A valine on a helix of the target, an SRPBCC domain-containing protein from Candidatus Marsarchaeota, sits among the aromatic and aliphatic side chains of the nanobody (VHH) reviewed here. Neighboring loops and a strand surface bearing acidic residues complete the site.

Target sequence: MCLVQFEEKIVCDKSTDELWGRVSSLDDFTKYWHGTKHLSYTVNGGAIEADIVFAFGGSGHANIEIDNASRTLTITYVQGPFKGTQKIWVEKGFIASSWNVEFNGVYRLLGGWNEKHFRQGTTNALRRLCGEVTEA

Starting nanobody: QLQLVESGGGLVQPGGSLRLSCEASGFTSSINAIGWYRQAPGKQRELVAFISSSGFTGYADSVKGRFTISRDNAKNTVYLQMNSLRPEDTAIYYCAAVVTRSRRQYEYWGKGTPVTVSS

Folding the sequences together gives this model.
């Protein structure tokens, strides 16, 4: 099995409220996170469940937690090409994201080979959230 | 319901080439990815290459540069072109399809096609 584990953090001078508004808007998620081709979600008694289609192909299922107090969005991937957590959070002057996921099946050739691409994709998404123009 | 049939295996000298085929039938529109695995006698099965429904590919380090995976969507067939074959490539080669259905991920396997690389 292949583990992808890292954290990216970038300097961002936008207000924490503005950034958190962008991070926590699930309807706009794919505008910022281009590794996600489609995200649909439902809310059941406060719980958020999502079906996700990935740009590399394949689909997964995840639980999403939005913590307004800590300005942290947590996506727990429970089924699909990989399992584990993705966190996205806002601090004064910074926006950050971390991944701790393990790829399964054929997708192990993405994860173990491809941490660099996940890291670059994450940095690009954080820059988009901060209002910068990126290529990927 | 989903069936995978491998073909194209055989005996080849070191340095030679073979092209394996994996033909899928049944509910093929549900396939998210197809991978090639191989298992040599007494060894664990190892993942060799894959191609996703979006066309992304990946290769094990041991075959990178020598093997190429490709897809012909019109024929529901995935190919593994194996060049510069070595004795350590000797194995039974299996294709496997990854299917997501009702928020569950399933793998469907072919029965394998043997490849022998020998002087």

All structures and binding effects described here are computed, not measured. Numbering runs sequentially along each chain and follows no antibody scheme.

At the start, binder Y37, L47, F50 and V98 gather around that valine, target V106. CDR1 and CDR2 lie along target residues A55 to G58, while R103 in CDR3 forms salt bridges with target E49 and D51. Both chains have an F56 and a G58.

## Variant 1: V98F

V98F enlarges a CDR3 side chain that rests against target V106. If this substitution is made, binding is predicted to be poorer than for the starting design. No reliable pose emerges, but a plausible reading is that the space beside V106 is too tight for a phenyl ring.

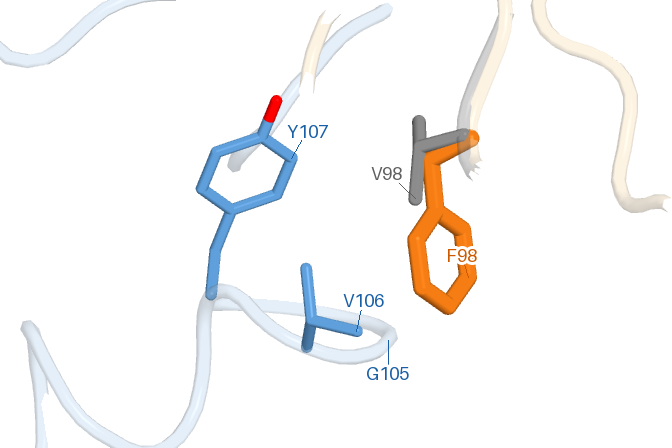
V98F overlaid on the earlier pose near target G105, V106 and Y107, with the old side chain gray, the new one orange and target residues blue. Each close-up shows one of several predicted models, with close polar atoms joined by dashes; some don't hold up in repeat predictions, and the text doesn't count them.

## Variant 2: N32L

N32L replaces a CDR1 amide that lies against target G58 with a hydrocarbon of similar size. In the model, the variant behaves as a severely compromised binder, and it cannot be placed with confidence. Since the size changes little, the loss of polarity is the likelier cause.

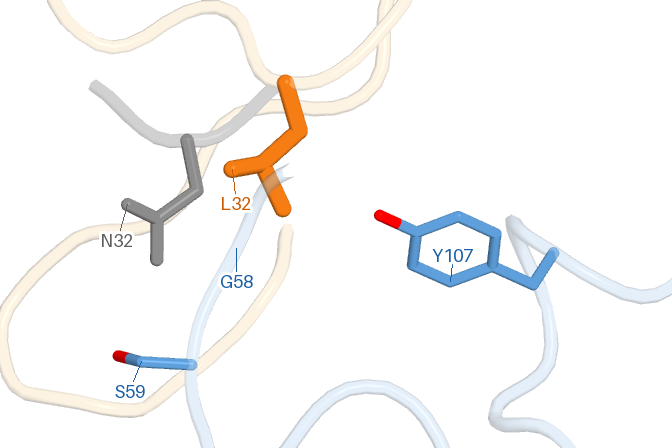
N32L beside target G58, S59 and Y107.

## Variant 3: N32Y and F56Y

Tyrosine replaces both binder N32, which contacts target G58, and binder F56 in CDR2, which meets the target's own F56. Set against the target, the pair gives a predicted loss in affinity. There is no dependable pose to inspect, and this variant alone cannot assign the loss to either substitution.

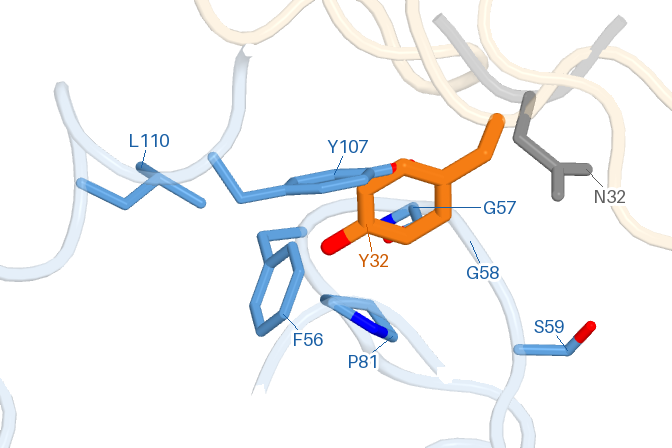
N32Y overlaid on the earlier pose, with target G57, G58, S59 and Y107 among the residues drawn.

## Variant 4: S54A

S54A removes the hydroxyl from a CDR2 serine that hydrogen-bonds to the backbone of target A55 and leans on target F56. Relative to the running best, the variant is predicted to bind better, and S54A is carried forward.

A54 keeps the contact with target F56 without the hydrogen bond, and binder Q105 stops packing against target G80. The bond may have done little to repay the cost of taking a hydroxyl out of water, whereas a methyl group sits easily against a ring.

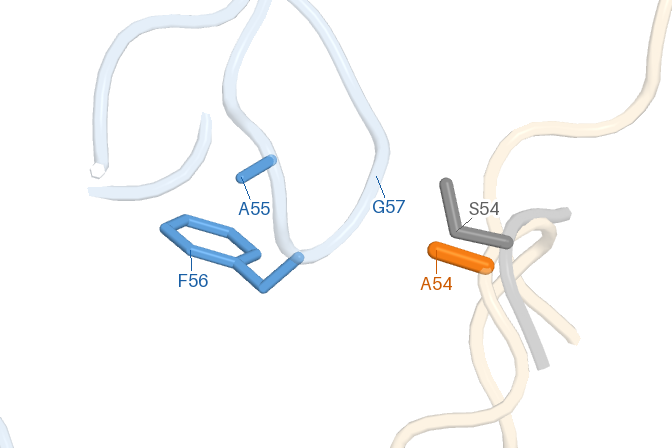
S54A beside target A55, F56 and G57.

## Variant 5: G35W

G35W puts the largest side chain at a CDR1 position that only grazes target V106. The binder bearing it is expected to stick far less well than the running best, and no credible complex is found. Glycine probably leaves room for V106 to approach, which an indole would take away.

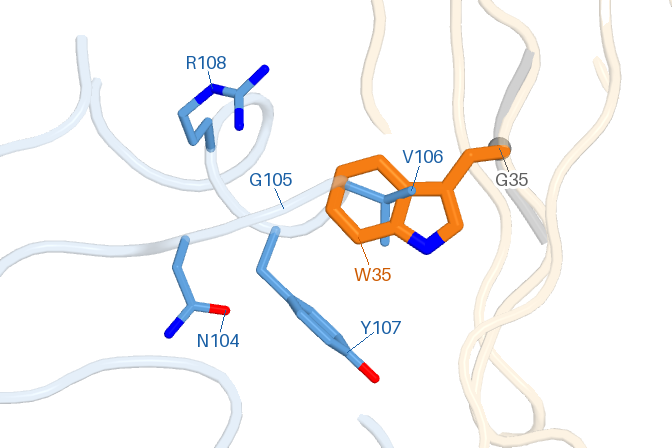
G35W overlaid on the earlier pose near target residues N104 to R108.

## Variant 6: F56Y

F56Y, now alone, adds a hydroxyl to the binder ring that lies against target F56 and W113 in the running best. With it in the sequence, predicted affinity is essentially unchanged, and phenylalanine stays.

Y56 keeps both partners, and binder R103 gains packing against target D51. The hydroxyl appears to be tolerated, which points to N32Y as the likelier liability in variant 3, although that variant lacks S54A.

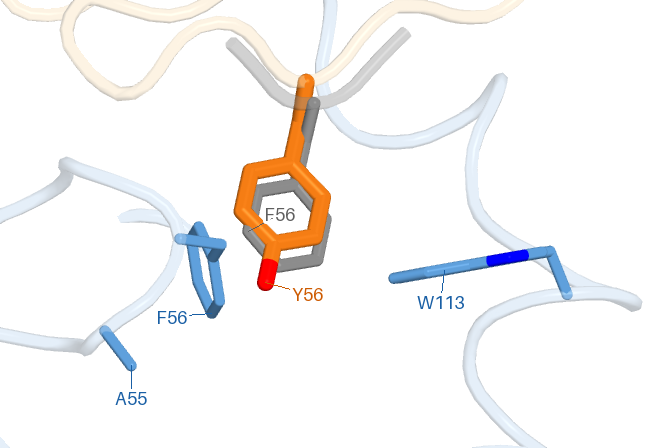
Binder F56Y beside target A55, F56 and W113.

## Variant 7: S53N and R104I

S53N changes a CDR2 serine in light contact with target G57 and G58, and R104I changes a CDR3 arginine that brushes target Q79. If both are made, binding is expected to improve, and this variant becomes the running best.

N53 hydrogen-bonds to the backbone of target G58, and I104 settles against Q79. Binder Q105 also gains a backbone hydrogen bond to Q79 and regains its packing against target G80. Either the longer reach of asparagine or the compact surface of isoleucine could help, so the credit belongs to the pair.

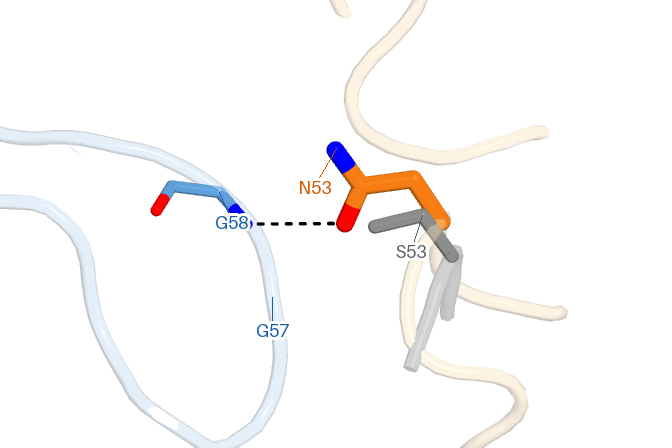
S53N beside target G57 and G58.

## Variant 8: F56M

F56M exchanges the binder ring that contacts target F56 and W113 for a flexible thioether. The modelled variant behaves as a binder about equal to the running best and is not carried forward. M56 keeps W113 and trades target F56 for L110, suggesting that this patch needs hydrophobic cover but not necessarily a ring.

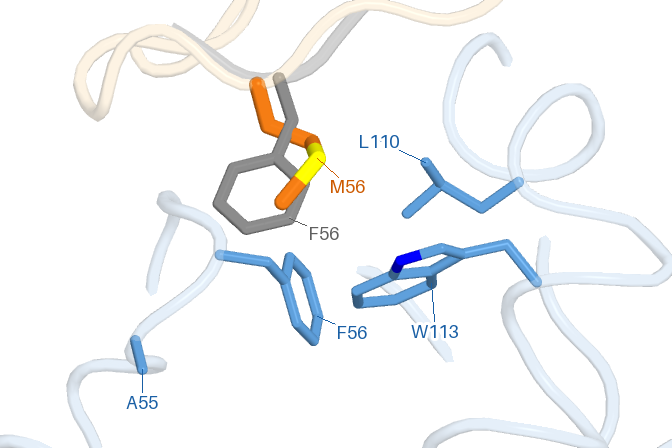
Binder F56M beside target A55, F56, L110 and W113.

## Variant 9: S52R

S52R puts a long cation in place of the CDR2 serine that hydrogen-bonds to the backbone of target F56. The computed result is a large loss in affinity, with no trustworthy pose. Serine bonds at short range, and arginine probably can neither fit the same space nor reproduce that geometry.

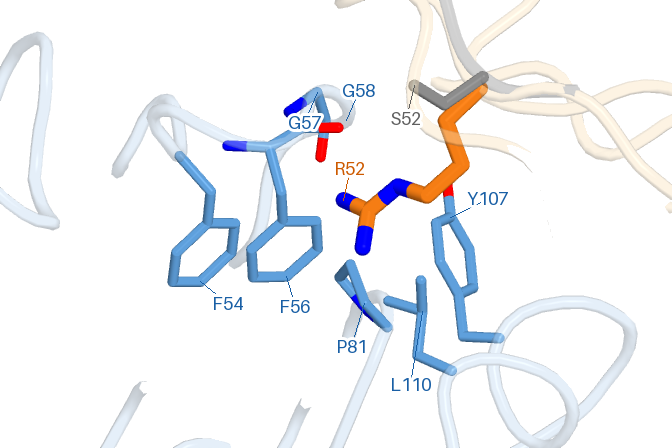
S52R overlaid on the earlier pose among target residues including F56, G57, Y107 and L110.

## Variant 10: V98L

V98L adds a carbon to the CDR3 side chain that abuts target V106 and moves its branch point outward. Relative to the running best, it is predicted to bind worse.

L98 only skims target V106 and Y107. Binder R103 gains a hydrogen bond to target H61, but binder Q105 loses its hydrogen bonds to target Q79 and N104 and its packing against G80. Together with V98F, this suggests that valine's compact shape matters more than added hydrophobic surface.

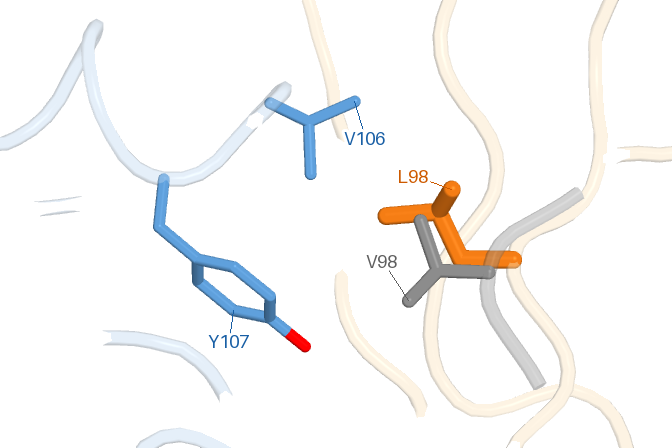
V98L beside target V106 and Y107.

## Variant 11: A33K and G58W

A33K lengthens a CDR1 residue in marginal contact with target V106 and Y107, while G58W adds an indole to the binder's CDR2 where it just reaches target L109. A binder bearing both is predicted to hold the target far more weakly than the running best. Its placement is uncertain. Either side chain could crowd the target helix, and their effects cannot be separated.

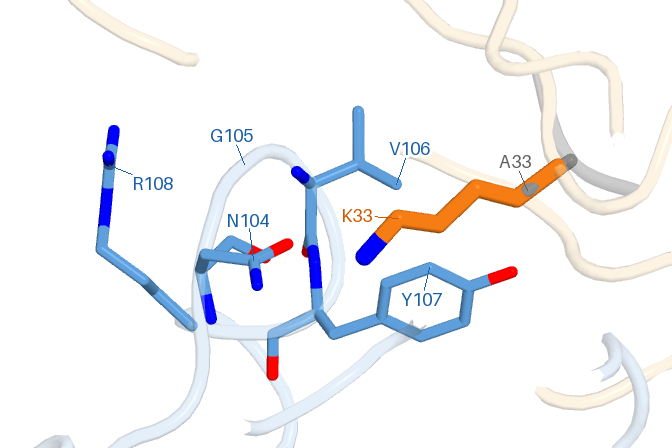
A33K overlaid on the earlier pose near target residues N104 to R108.

## Variant 12: S52E

S52E brings a carboxylate to the binder position that hydrogen-bonds to the target F56 backbone. Once it is in the sequence, modelled affinity is much lower, and no convincing bound arrangement appears. With both charges faring badly here, the likely problem is the replacement of a small neutral hydroxyl by a long charged group of either sign.

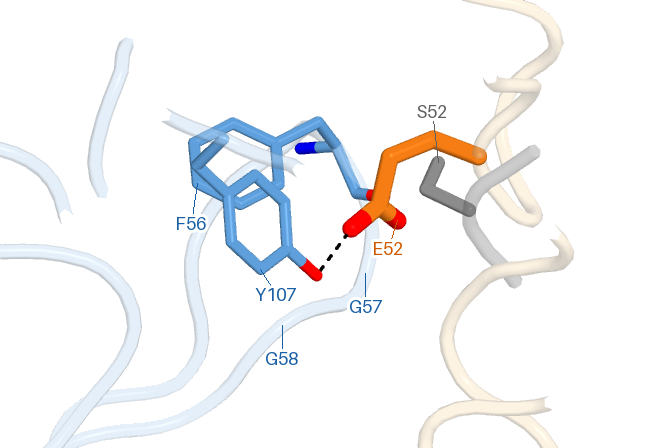
S52E beside target F56, G57, G58 and Y107.

## Variant 13: G58S and E107L

G58S gives a small side chain to the binder glycine at the edge of target L109. E107L removes a CDR3 charge that lightly touches target G105 and V106. If these are made together, binding is predicted to be far poorer.

No pose is firm enough to explain this. Binder G58 also changes in variant 11, so its size or backbone freedom may matter, but neither variant isolates it.

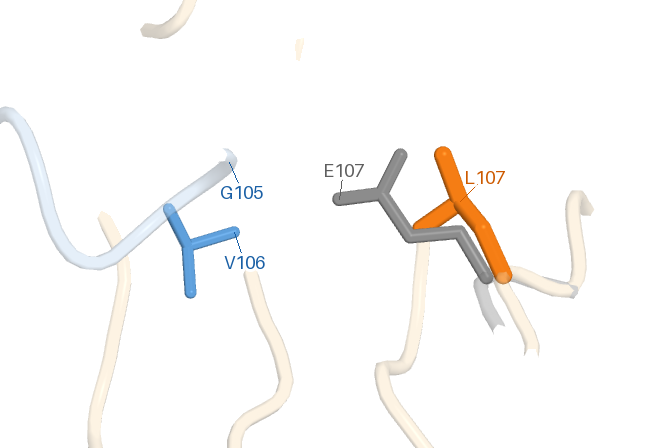
E107L overlaid on the earlier pose near target G105 and V106.

## Variant 14: F56R

F56R introduces a charge where the binder's phenyl ring meets target F56 and W113. The variant behaves as a weaker binder in the prediction. R56 lies against target F56 and L110 but gives up W113. Tyrosine and methionine are both neutral and both keep W113, so the charge or the lost contact may account for the difference.

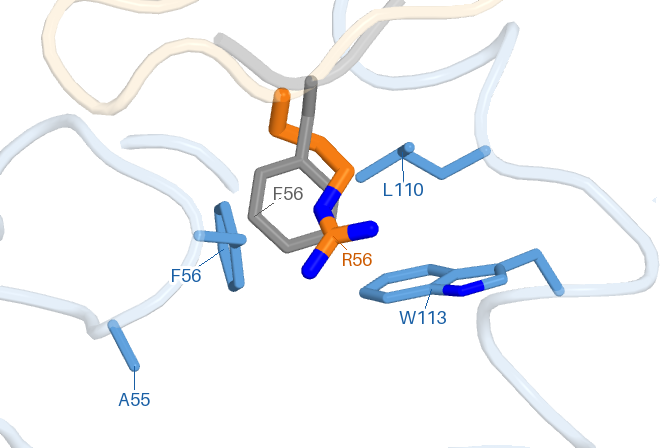
Binder F56R beside target A55, F56, L110 and W113.

## Variant 15: N32D

N32D turns the CDR1 amide next to target G58 into a carboxylate of nearly the same shape. Assessed against the target, it gives a predicted gain in affinity and joins the running best.

D32 still rests on target G58. Binder R103 gains a hydrogen bond to target H61, while binder Q105 loses its bonds to target Q79 and N104 and its packing against G80. The same shifts accompany the loss with V98L, so the contacts do not explain the gain. The series suggests only that a short polar side chain suits position 32.

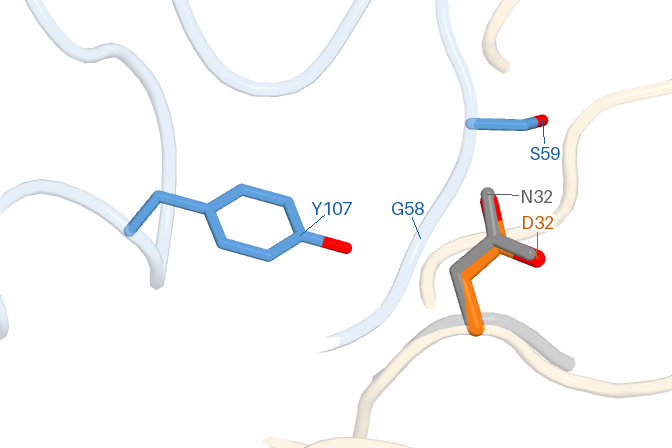
N32D beside target G58, S59 and Y107.

## Variant 16: S52I and Q105D

S52I removes the binder hydroxyl that bonds to the target F56 backbone. Q105D alters a CDR3 residue now only loosely touching target Q79, G80, P81, N104 and Y107. Relative to the running best, the pair is expected to bind far worse.

I52 presses against target F56, Y107 and L110, and D105 hydrogen-bonds to Q79. Binder A54 gains a backbone-to-backbone bond with target F56, but the serine's bond is gone, as is that between binder N53 and target G58. Extra bulk may unseat CDR2, in keeping with the other substitutions at 52, though Q105D could contribute.

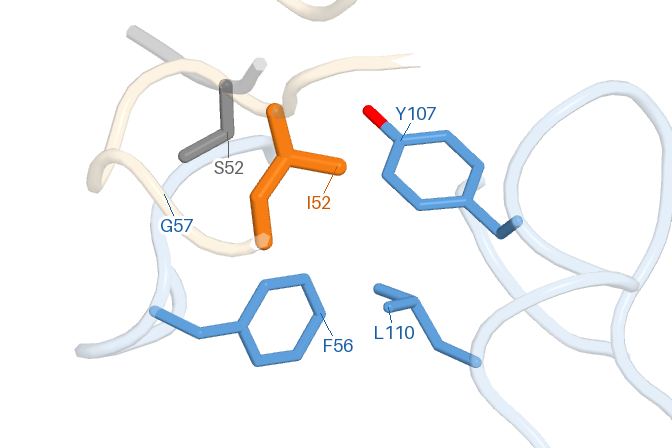
S52I beside target F56, G57, Y107 and L110.

## Variant 17: G35E

G35E places an acid at the CDR1 glycine that borders target V106. The binder bearing it is modelled as sticking much less well than the running best, without a well-defined pose. As with tryptophan, crowding is a likely cause, perhaps compounded by burying a charge against valine.

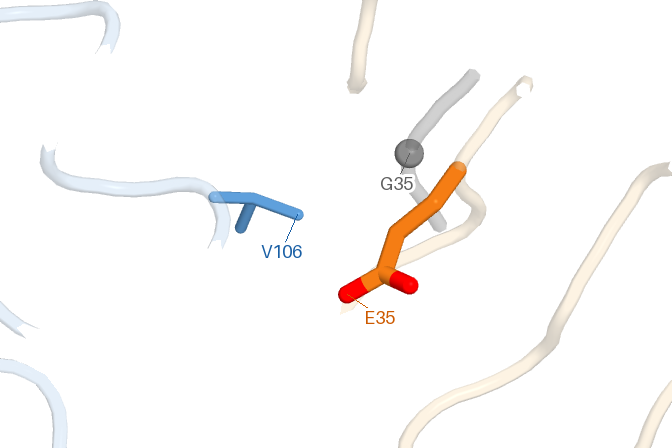
G35E beside target V106.

## Variant 18: G35L and R103I

G35L adds a hydrophobic side chain at the same position near target V106. R103I removes the CDR3 arginine that forms salt bridges with target E49 and D51 and both packs against and hydrogen-bonds to H61. With both in place, computed affinity is far lower.

The complex cannot be modelled reliably. Leucine probably crowds V106, and isoleucine cannot pair with the acids, but the share due to each is unknown.

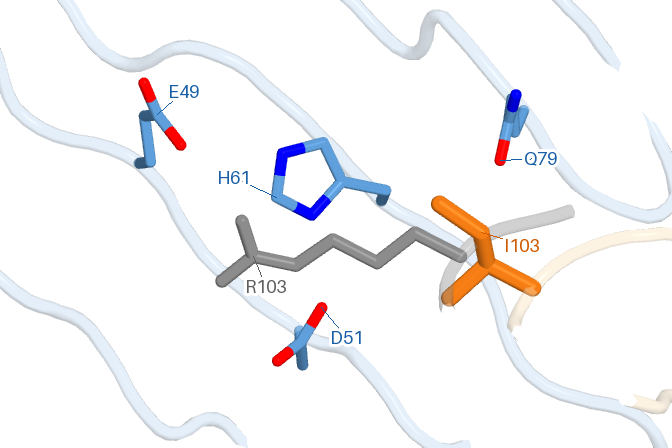
R103I beside target E49, D51, H61 and Q79.

## The resulting design and the site's preferences

The best design overall is variant 15, which carries N32D, S53N, S54A and R104I. It is predicted to bind far better than the start, and its interface is modelled with confidence.

Final sequence: QLQLVESGGGLVQPGGSLRLSCEASGFTSSIDAIGWYRQAPGKQRELVAFISNAGFTGYADSVKGRFTISRDNAKNTVYLQMNSLRPEDTAIYYCAAVVTRSRIQYEYWGKGTPVTVSS

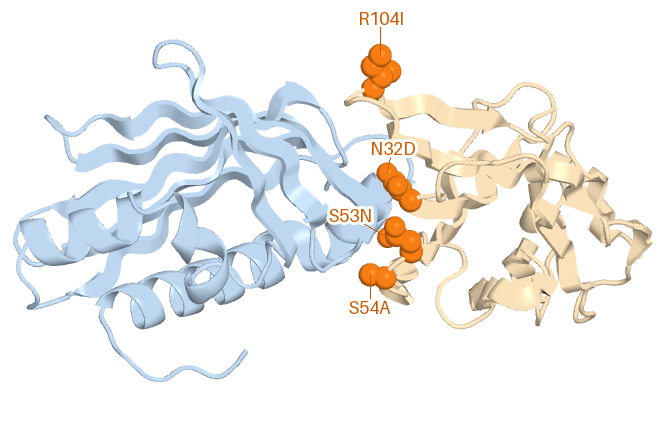
The whole final complex, with the target pale blue, the binder pale orange and the side chains that differ from the start as orange spheres.

The predictions favor a close hydrophobic fit around target V106. Binder Y37, L47, F50 and V98 supply it, with L47 also reaching target L109 and F50 reaching Y107, L109 and L110. Of these binder positions only 98 is varied, and valine outranks both leucine and phenylalanine. Position 35 is best left as glycine.

Along target A55 to G58, the predictions favor small binder side chains: aspartate at 32, a hydrogen-bonding serine at 52 and alanine at 54. Asparagine at 53 adds a bond to the target backbone and is supported only in combination with isoleucine at 104. Binder position 56 accepts phenylalanine, tyrosine or methionine. Arginine at 103 complements target E49, D51 and H61, although the case for it rests mainly on its contacts.

In the binder, the predictions argue against added bulk at 35, 52 and 98, leucine at 32 and arginine at 56. Paired substitutions also suggest, less firmly, leaving binder A33, G58, Q105 and E107 as they are.